Scientist: The target is a SWIM-type domain-containing protein from a Thorarchaeota archaeon: MVLNMHEANMIAEPEISQETIQYFRDRYGNRFIRALRAVEEGNVKLYTFQPSGTSLWVVSGREHDYLVMPSVFCSCRSFYQDVVIARKAPFCYHLLAQRIAEIRGQYKTINESDSARRSLLAMLRNAV

The starting nanobody, numbered sequentially like the target, is: EVQLVESGGGLVQAGGSLRLSCVASGIILRLNLMAWYRQPPGNERDWVATIQNDDINYADSVKGRFTVSRDNAKNTLYLQMNSLEPEDTATYYCWDGPLSIWGQGTLVTVSS

The two are predicted to dock like this:
Amino acid sequence: MVLNMHEANMIAEPEISQETIQYFRDRYGNRFIRALRAVEEGNVKLYTFQPSGTSLWVVSGREHDYLVMPSVFCSCRSFYQDVVIARKAPFCYHLLAQRIAEIRGQYKTINESDSARRSLLAMLRNAV
Amino acid sequence: EVQLVESGGGLVQAGGSLRLSCVASGIILRLNLMAWYRQPPGNERDWVATIQNDDINYADSVKGRFTVSRDNAKNTLYLQMNSLEPEDTATYYCWDGPLSIWGQGTLVTVSS
């Protein structure tokens, strides 16, 4: 799980206190700062598809968009290398950004038909 | 392990009221993007209402009669249905956008 219940409650507060920022910086380092920036800059998106009701999370980087499966997977290189292989980090900043955005309700929602899902997934594969 | 469970459906006469509940169980949820849909017998699923953060939007067919509300402390979404008509007869489903999940549905039958 990205962020436990206590951490999620701190992120959920209407104004994130300086004490909360320091806690997350001490614990997650630059990943927290990058994640918070991604949320503030509108780089976390939720695609919803109808009629199936399925959804996909996408976090935009500078050059690429990344598929994010909450608490499970990110298509970025850092997830594979640092989280899965080296086990040097509990998650990448994209996973953290998605979690913060979800908790705060701060993400763009893009509504599409199910027929557009295949094209989106193809585009995201090229970003890996 | 996360589930949406609808309840509150039943049989009601035209002009009556019902309140549906959708309880989200499992992990901590912020009910940021949720919706109600309904599926009339023999028909496709129709959109009823969506809540996104503080914004609530309704299908034209239910505006003024249905009200969505939310209790984040209880992880519960509500649909207050007033002035029910026979055309409102359907299985009502709760949907959560972030988790990409549907509830099992609760049947509402409105008789003449």
């Amino acid at each position: 799980m990205v962020l436990n219940m206590h951490e999620a409650n701190m992120i959920a507060e209407p104004e994130i206190s300086q004490e909360t920022i320091q806690y997350f910086r001490d614990r997650y380092g630059n990943r927290f700062i990058r994640a918070l920036r991604a949320v503030e800059e509108g780089n976390v998106k939720l695609y919803t598809f109808q009629p199936s009701g399925t959804s996909l999370w996408v976090v935009s980087g500078r050059e690429h968009d990344y598929l994010v499966m909450p608490s499970v997977f990110c298509s970025c290189r850092s997830f594979y290398q640092d989280v899965v292989i080296a086990r040097k980090a509990p998650f990448c900043y994209h996973l953290l950004a998605q979690r913060i955005a979800e908790i705060r309700g701060q993400y763009k929602t893009i509504n599409e038909s199910d027929s557009a899902r295949r094209s989106l997934l193809a585009m995201l594969r090229n970003a890996v | 392990e996360v589930q949406l469970v609808e309840s509150g459906g039943g049989l009601v006469q035209a002009g009556g009221s019902l309140r549906l509940s959708c309880v989200a169980s499992g992990i901590i949820l912020r009910l940021n993007l949720m919706a109600w849909y309904r599926q009339p017998p023999g028909n496709e699923r129709d959109w009823v209402a969506t809540i996104q953060n503080d914004d609530i939007n309704y299908a034209d067919s239910v505006k003024g009669r249905f009200t969505v509300s939310r209790d984040n402390a209880k992880n519960t979404l509500y649909l207050q249905m007033n002035s029910l008509e026979p055309e409102d007869t359907a299985t009502y489903y709760c949907w959560d956008g972030p988790l990409s999940i549907w509830g099992q549905g609760t049947l509402v039958t409105v008789s003449s």

Where does it sit?

Colleague: CDR3 lies along the target's strand residues G53 to S55 and reaches helical E102, with framework Y37 and W102 meeting the target's Q50 and S52. CDR1 and CDR2 hydrogen-bond to the target's E102, G105 and T109. All structures here are modeled, so every binding effect is a prediction rather than a measurement.

Scientist: Should R30M, in CDR1, go into the affinity-maturation round?

Colleague: Yes; it is predicted to boost binding. Arginine only grazes the target's A12 and I103, whereas methionine settles against I103, plausibly a better match for that nonpolar side chain. Binder N32 also gains a hydrogen bond to target Y107. This mutant becomes the working design.

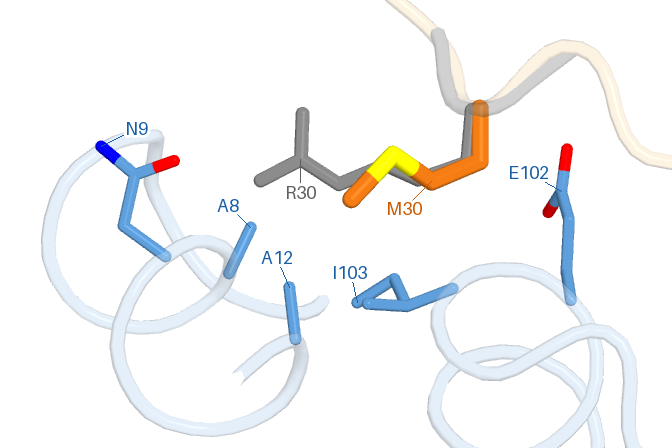
R30M near target A12 and I103, with the old side chain gray, the new one orange and target residues blue. Each close-up shows one of several predicted models, with close polar atoms joined by dashes; the discussion ignores those that don't recur across predictions.

Scientist: Does L99R, in CDR3, undermine what the working design already does well?

Colleague: No, it is predicted to build on it. Leucine hardly reaches the target's E102, while arginine forms a salt bridge with it. That charge pairing seems to outweigh binder P98 losing contact with target W57 and E102. R99 is carried forward.

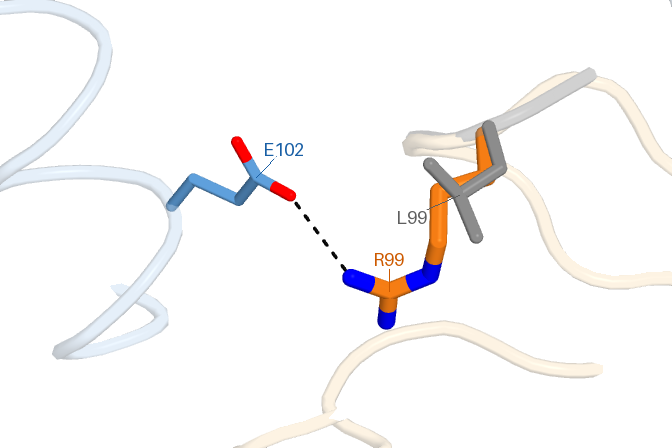
L99R beside target E102.

Scientist: Are L31F and N32R in CDR1, with Q52H in CDR2, expected to increase affinity?

Colleague: No; essentially no change is expected. F31 finds the target's A12 and R104, where leucine had no steady partner. R32 trades hydrogen bonds to target E102 and Y107 for a salt bridge with E102, and H52 leaves target T109 for G105 and Y107. Binder I28 gains contacts, while P98 loses target L46. Gains and losses may cancel, and the working design stays.

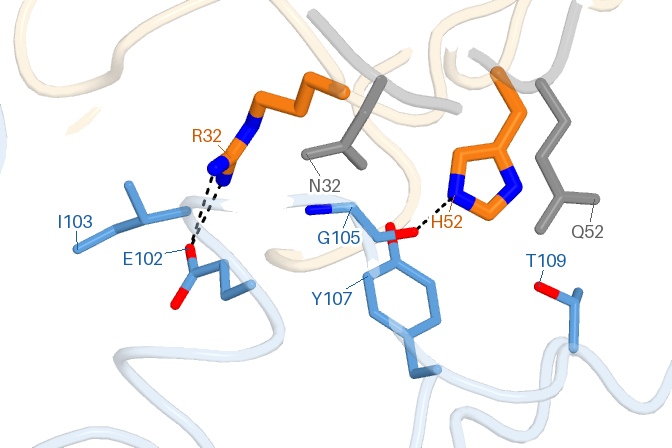
N32R and Q52H with target E102, G105, Y107 and T109.

Scientist: Rate N32M and N53Q, in CDR1 and CDR2, with P98G in CDR3.

Colleague: Very harmful to binding, most likely, and the model cannot place the mutant reliably. The asparagines hydrogen-bonded to the target's backbone at E102 and G105, and proline rested on target L46. Methionine cannot donate such a bond and glycine may loosen the loop, but no single mutation can be blamed.

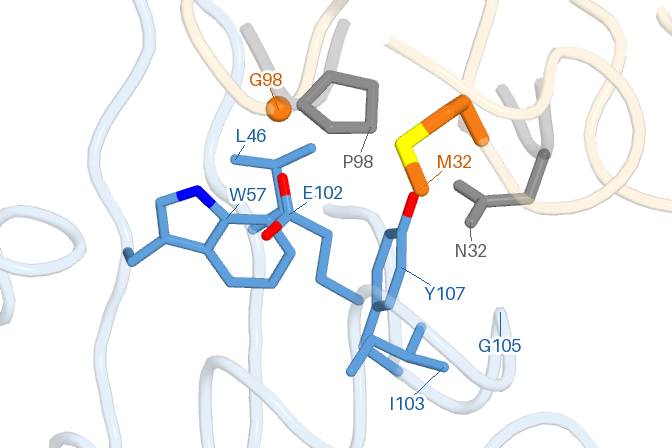
N32M and P98G with target L46, W57, E102 and G105.

Scientist: Predict the outcome of N32T, N53M and R99K on complex formation.

Colleague: It is predicted to be strongly disfavoured, with no dependable binding mode. Both asparagines go again, along with the arginine paired with target E102. Lysine keeps the charge but offers fewer hydrogen bonds; its share of the loss is unknown.

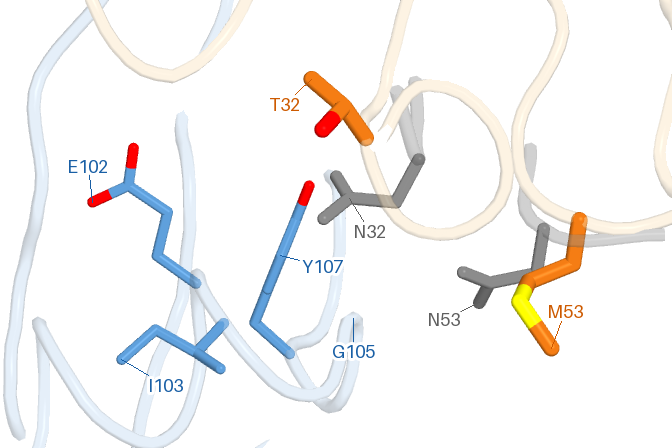
N32T and N53M with target E102, G105 and Y107.

Scientist: Briefly: M30R, N32R and Q52H, and binding?

Colleague: They are predicted to improve it. M30 was by now only brushing target I103, and the restored arginine hydrogen-bonds to the backbone of target A12. R32 swaps asparagine's hydrogen bonds for a salt bridge with target E102, while H52 gives up target T109 to bond with the G105 backbone and lean on Y107. Binder I28 picks up target A8 and N9, and L31 reaches R104.

The same R32 and H52 merely kept pace alongside M30 and F31, so their value seems to depend on their neighbours. All three mutations enter the working design.

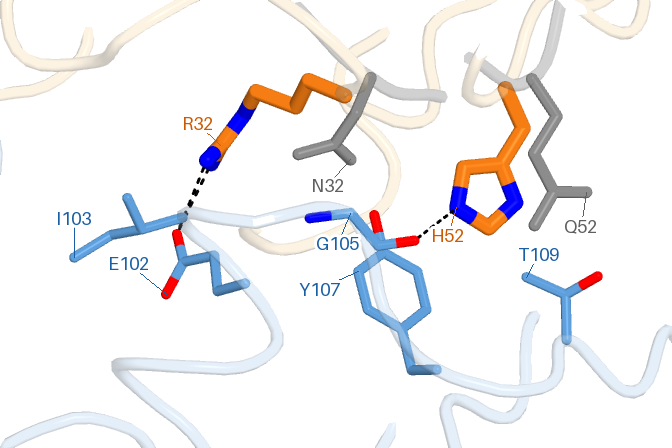
N32R and Q52H among target E102, G105, Y107 and T109.

Scientist: Should N53Y, in CDR2, go into the maturation round?

Colleague: No; it is predicted to undermine binding severely. Tyrosine keeps the hydrogen bond to the target's G105 backbone and adds contact there, but binder L33 loses both its backbone bond and its packing with target Y107. The bulky ring may push CDR1 out of position.

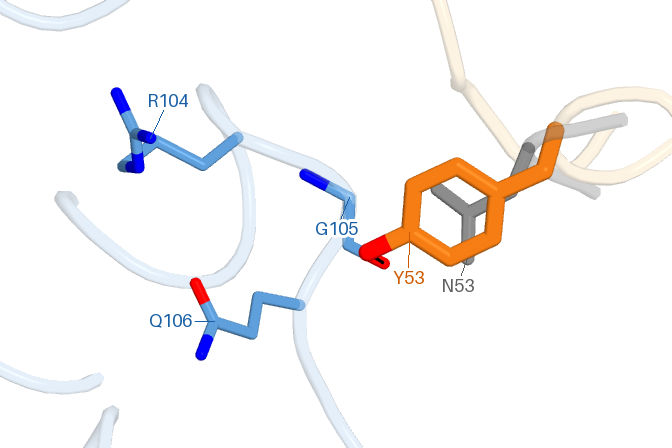
N53Y near target R104, G105 and Q106.

Scientist: Do L31I and L33I in CDR1, with S100A in CDR3, undermine the working design?

Colleague: Yes, heavily, the predictions say. I31 still meets target R104, but I33 only skims L46 and Y107, without leucine's backbone bond. A100 touches target T54 and S55 but loses serine's hydrogen bonds to S55, and binder H52 lets go of G105 and Y107. Conservative as they look, these mutations together seem to loosen both the strand and loop contacts.

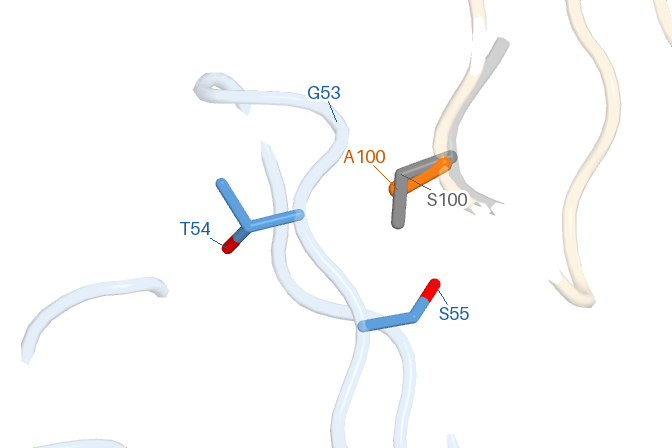
S100A beside target G53, T54 and S55.

Scientist: Is G97L, in CDR3, expected to increase affinity?

Colleague: No; a large decrease is expected. Leucine retains glycine's backbone bond to target S55 and adds contact with T48 and G53, but the nanobody shifts. Despite new framework contacts, binder I28 loses target A8 and N9, and R30 loses its bond to A12. There seems to be no room for this side chain in the earlier pose.

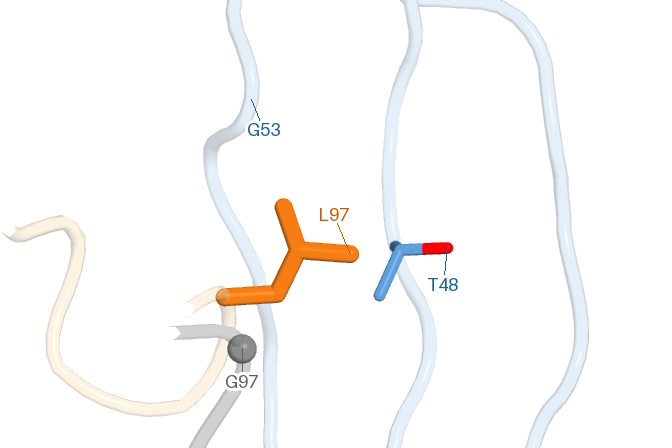
G97L with target T48 and G53.

Scientist: Rate H52N in CDR2 with P98W and R99Y in CDR3.

Colleague: Very harmful, most likely; no trustworthy complex emerges. In the working design, H52 holds target G105 and Y107, P98 nestles among L46, W57 and E102, and binder R99 pairs with E102. Tyrosine removes that charge and tryptophan may be too large, though their effects cannot be separated.

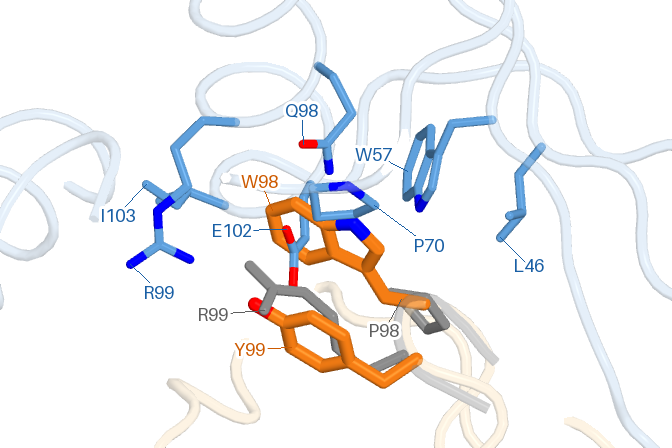
P98W and R99Y laid onto the earlier design's pose, near target L46, W57, P70 and E102.

Scientist: Predict the outcome of I28L, in CDR1, on complex formation.

Colleague: It is predicted to be disfavoured. Isoleucine fits against A8, N9 and A12 on the target's N-terminal helix. Leucine keeps N9 and reaches M5 but leaves both alanines. The two residues are isomers, so shape probably makes the difference.

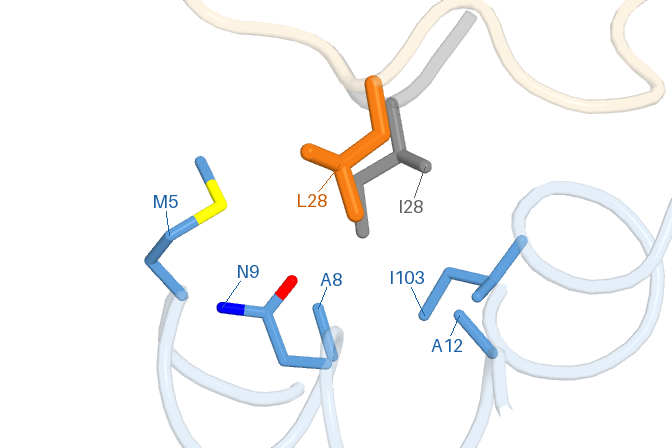
I28L against target M5, A8, N9 and A12.

Scientist: Briefly: I28W, with W95H and G97A in CDR3, and binding?

Colleague: They are predicted to impair it greatly. W28 retains only target N9. H95 keeps its hold on target G53 but loses the T48 contact of the larger tryptophan. A97 preserves the backbone bond to target S55, yet binder P98 and S100 slip off W57 and T54, and L33 loses its bond to Y107. Any of the three could contribute.

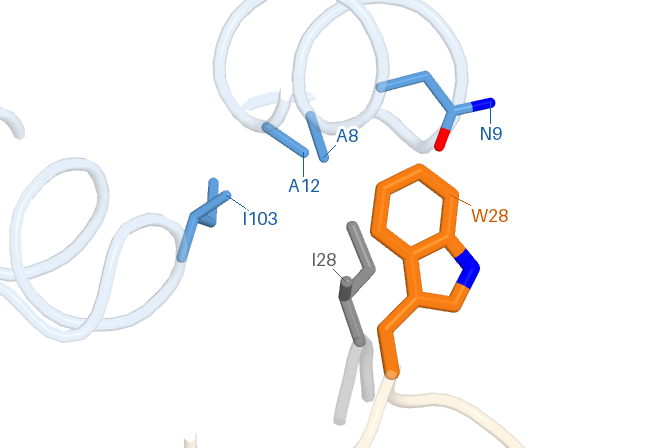
I28W near target A8, N9, A12 and I103.

Scientist: Should P98T go into the maturation round?

Colleague: No; it is predicted to weaken binding sharply. Threonine keeps target W57 and E102 and adds a hydrogen bond to Y107, but loses L46. Binder L33 gains contacts, while I28 and R30 lose theirs with target A8 and N9, and A12, respectively. Proline's rigid ring may hold CDR3 in a shape that lets CDR1 reach that helix.

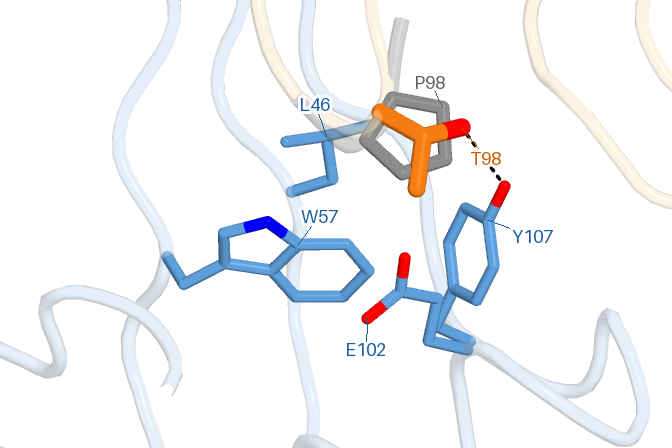
P98T among target L46, W57, E102 and Y107.

Scientist: Do L33I, G97M and R99H undermine the working design?

Colleague: Yes, a large loss is predicted, and the placement is uncertain. They replace the leucine against target Y107, the glycine bonded to S55 and the arginine paired with E102. Methionine may crowd the strand, and histidine is mostly uncharged at neutral pH, but there are no reliable contacts to confirm either explanation.

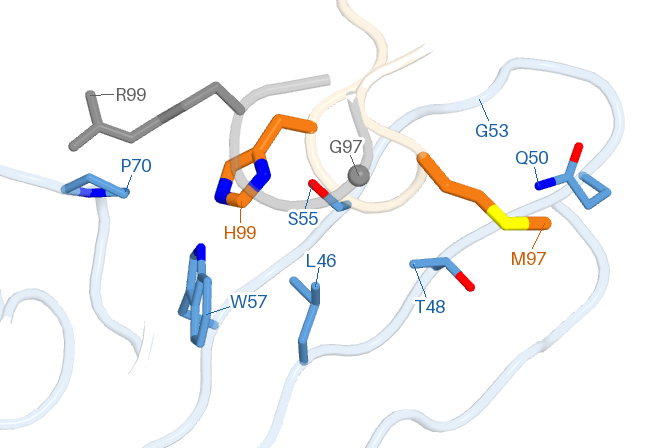
R99H and G97M laid onto the earlier design's pose, near target T48, G53, S55 and P70.

Scientist: Are R32I, R99K and S100N expected to increase affinity?

Colleague: No; a steep decrease is expected, again without a credible pose. Both arginines that paired with target E102 are replaced, as is the serine bonded to S55. Isoleucine cannot form a salt bridge, and lysine and asparagine may not reproduce the old geometry.

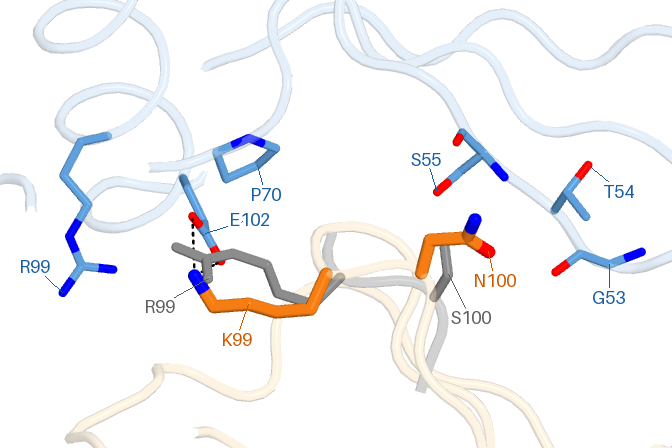
R99K and S100N near target T54, S55, P70 and E102.

Scientist: Rate R30W, L31V and R32H, all in CDR1.

Colleague: Very harmful, most likely. W30 exchanges the bond to target A12 for broad contact with M5, A8, A12 and I103. V31 loses target R104, and H32 gives up the E102 salt bridge for backbone bonds to I103 and G105. Binder I28 loses target A8 and N9, and L33 its bond to Y107. The new contacts apparently cannot make up for this.

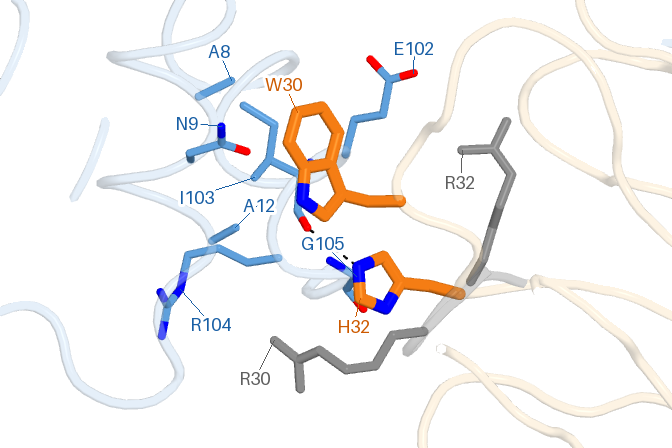
R30W and R32H, with the old binder laid onto the new pose, near target A8, A12, E102, I103 and G105.

Scientist: Which design comes out best overall?

Colleague: The one carrying N32R, Q52H and L99R, with R30 restored. It is predicted to bind far better than the start, with a confidently modeled interface: EVQLVESGGGLVQAGGSLRLSCVASGIILRLRLMAWYRQPPGNERDWVATIHNDDINYADSVKGRFTVSRDNAKNTLYLQMNSLEPEDTATYYCWDGPRSIWGQGTLVTVSS

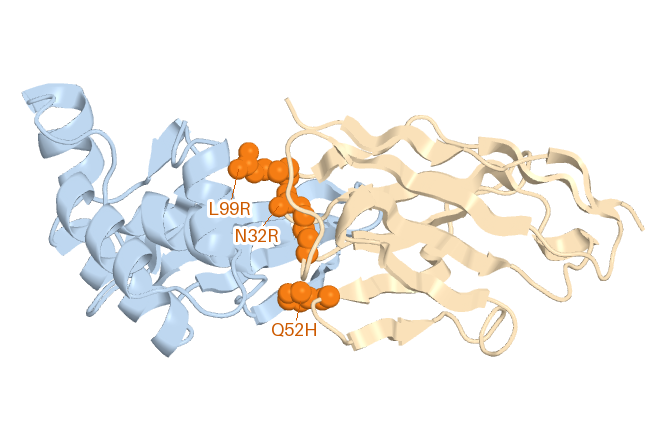
The whole final complex, with the target pale blue, the binder pale orange and side chains that differ from the start as orange spheres.

Scientist: So what does this target want from a binder?

Colleague: The predictions favour positive charge around its E102, supplied by binder R32 and R99, even with the target's own R99 nearby. Only the arginine at 99 is supported by a single mutation. Along the target's strands, they favour a compact CDR3, with glycine at 97, proline at 98 and serine's hydroxyl at 100, backed by aromatic W95, Y37 and W102.

The target's G105 and Y107 loop appears to suit hydrogen bonds from binder H52 and a small N53, with L33 against Y107. Its N-terminal helix favours isoleucine at binder 28, while methionine or arginine can serve at 30, depending on the neighbours.

The predictions argue against bulk at binder 53 or 97, replacing P98, and reshaping I28. Above all, they disfavour gaining a local contact at the cost of CDR1's hold on the target's N-terminal helix or Y107.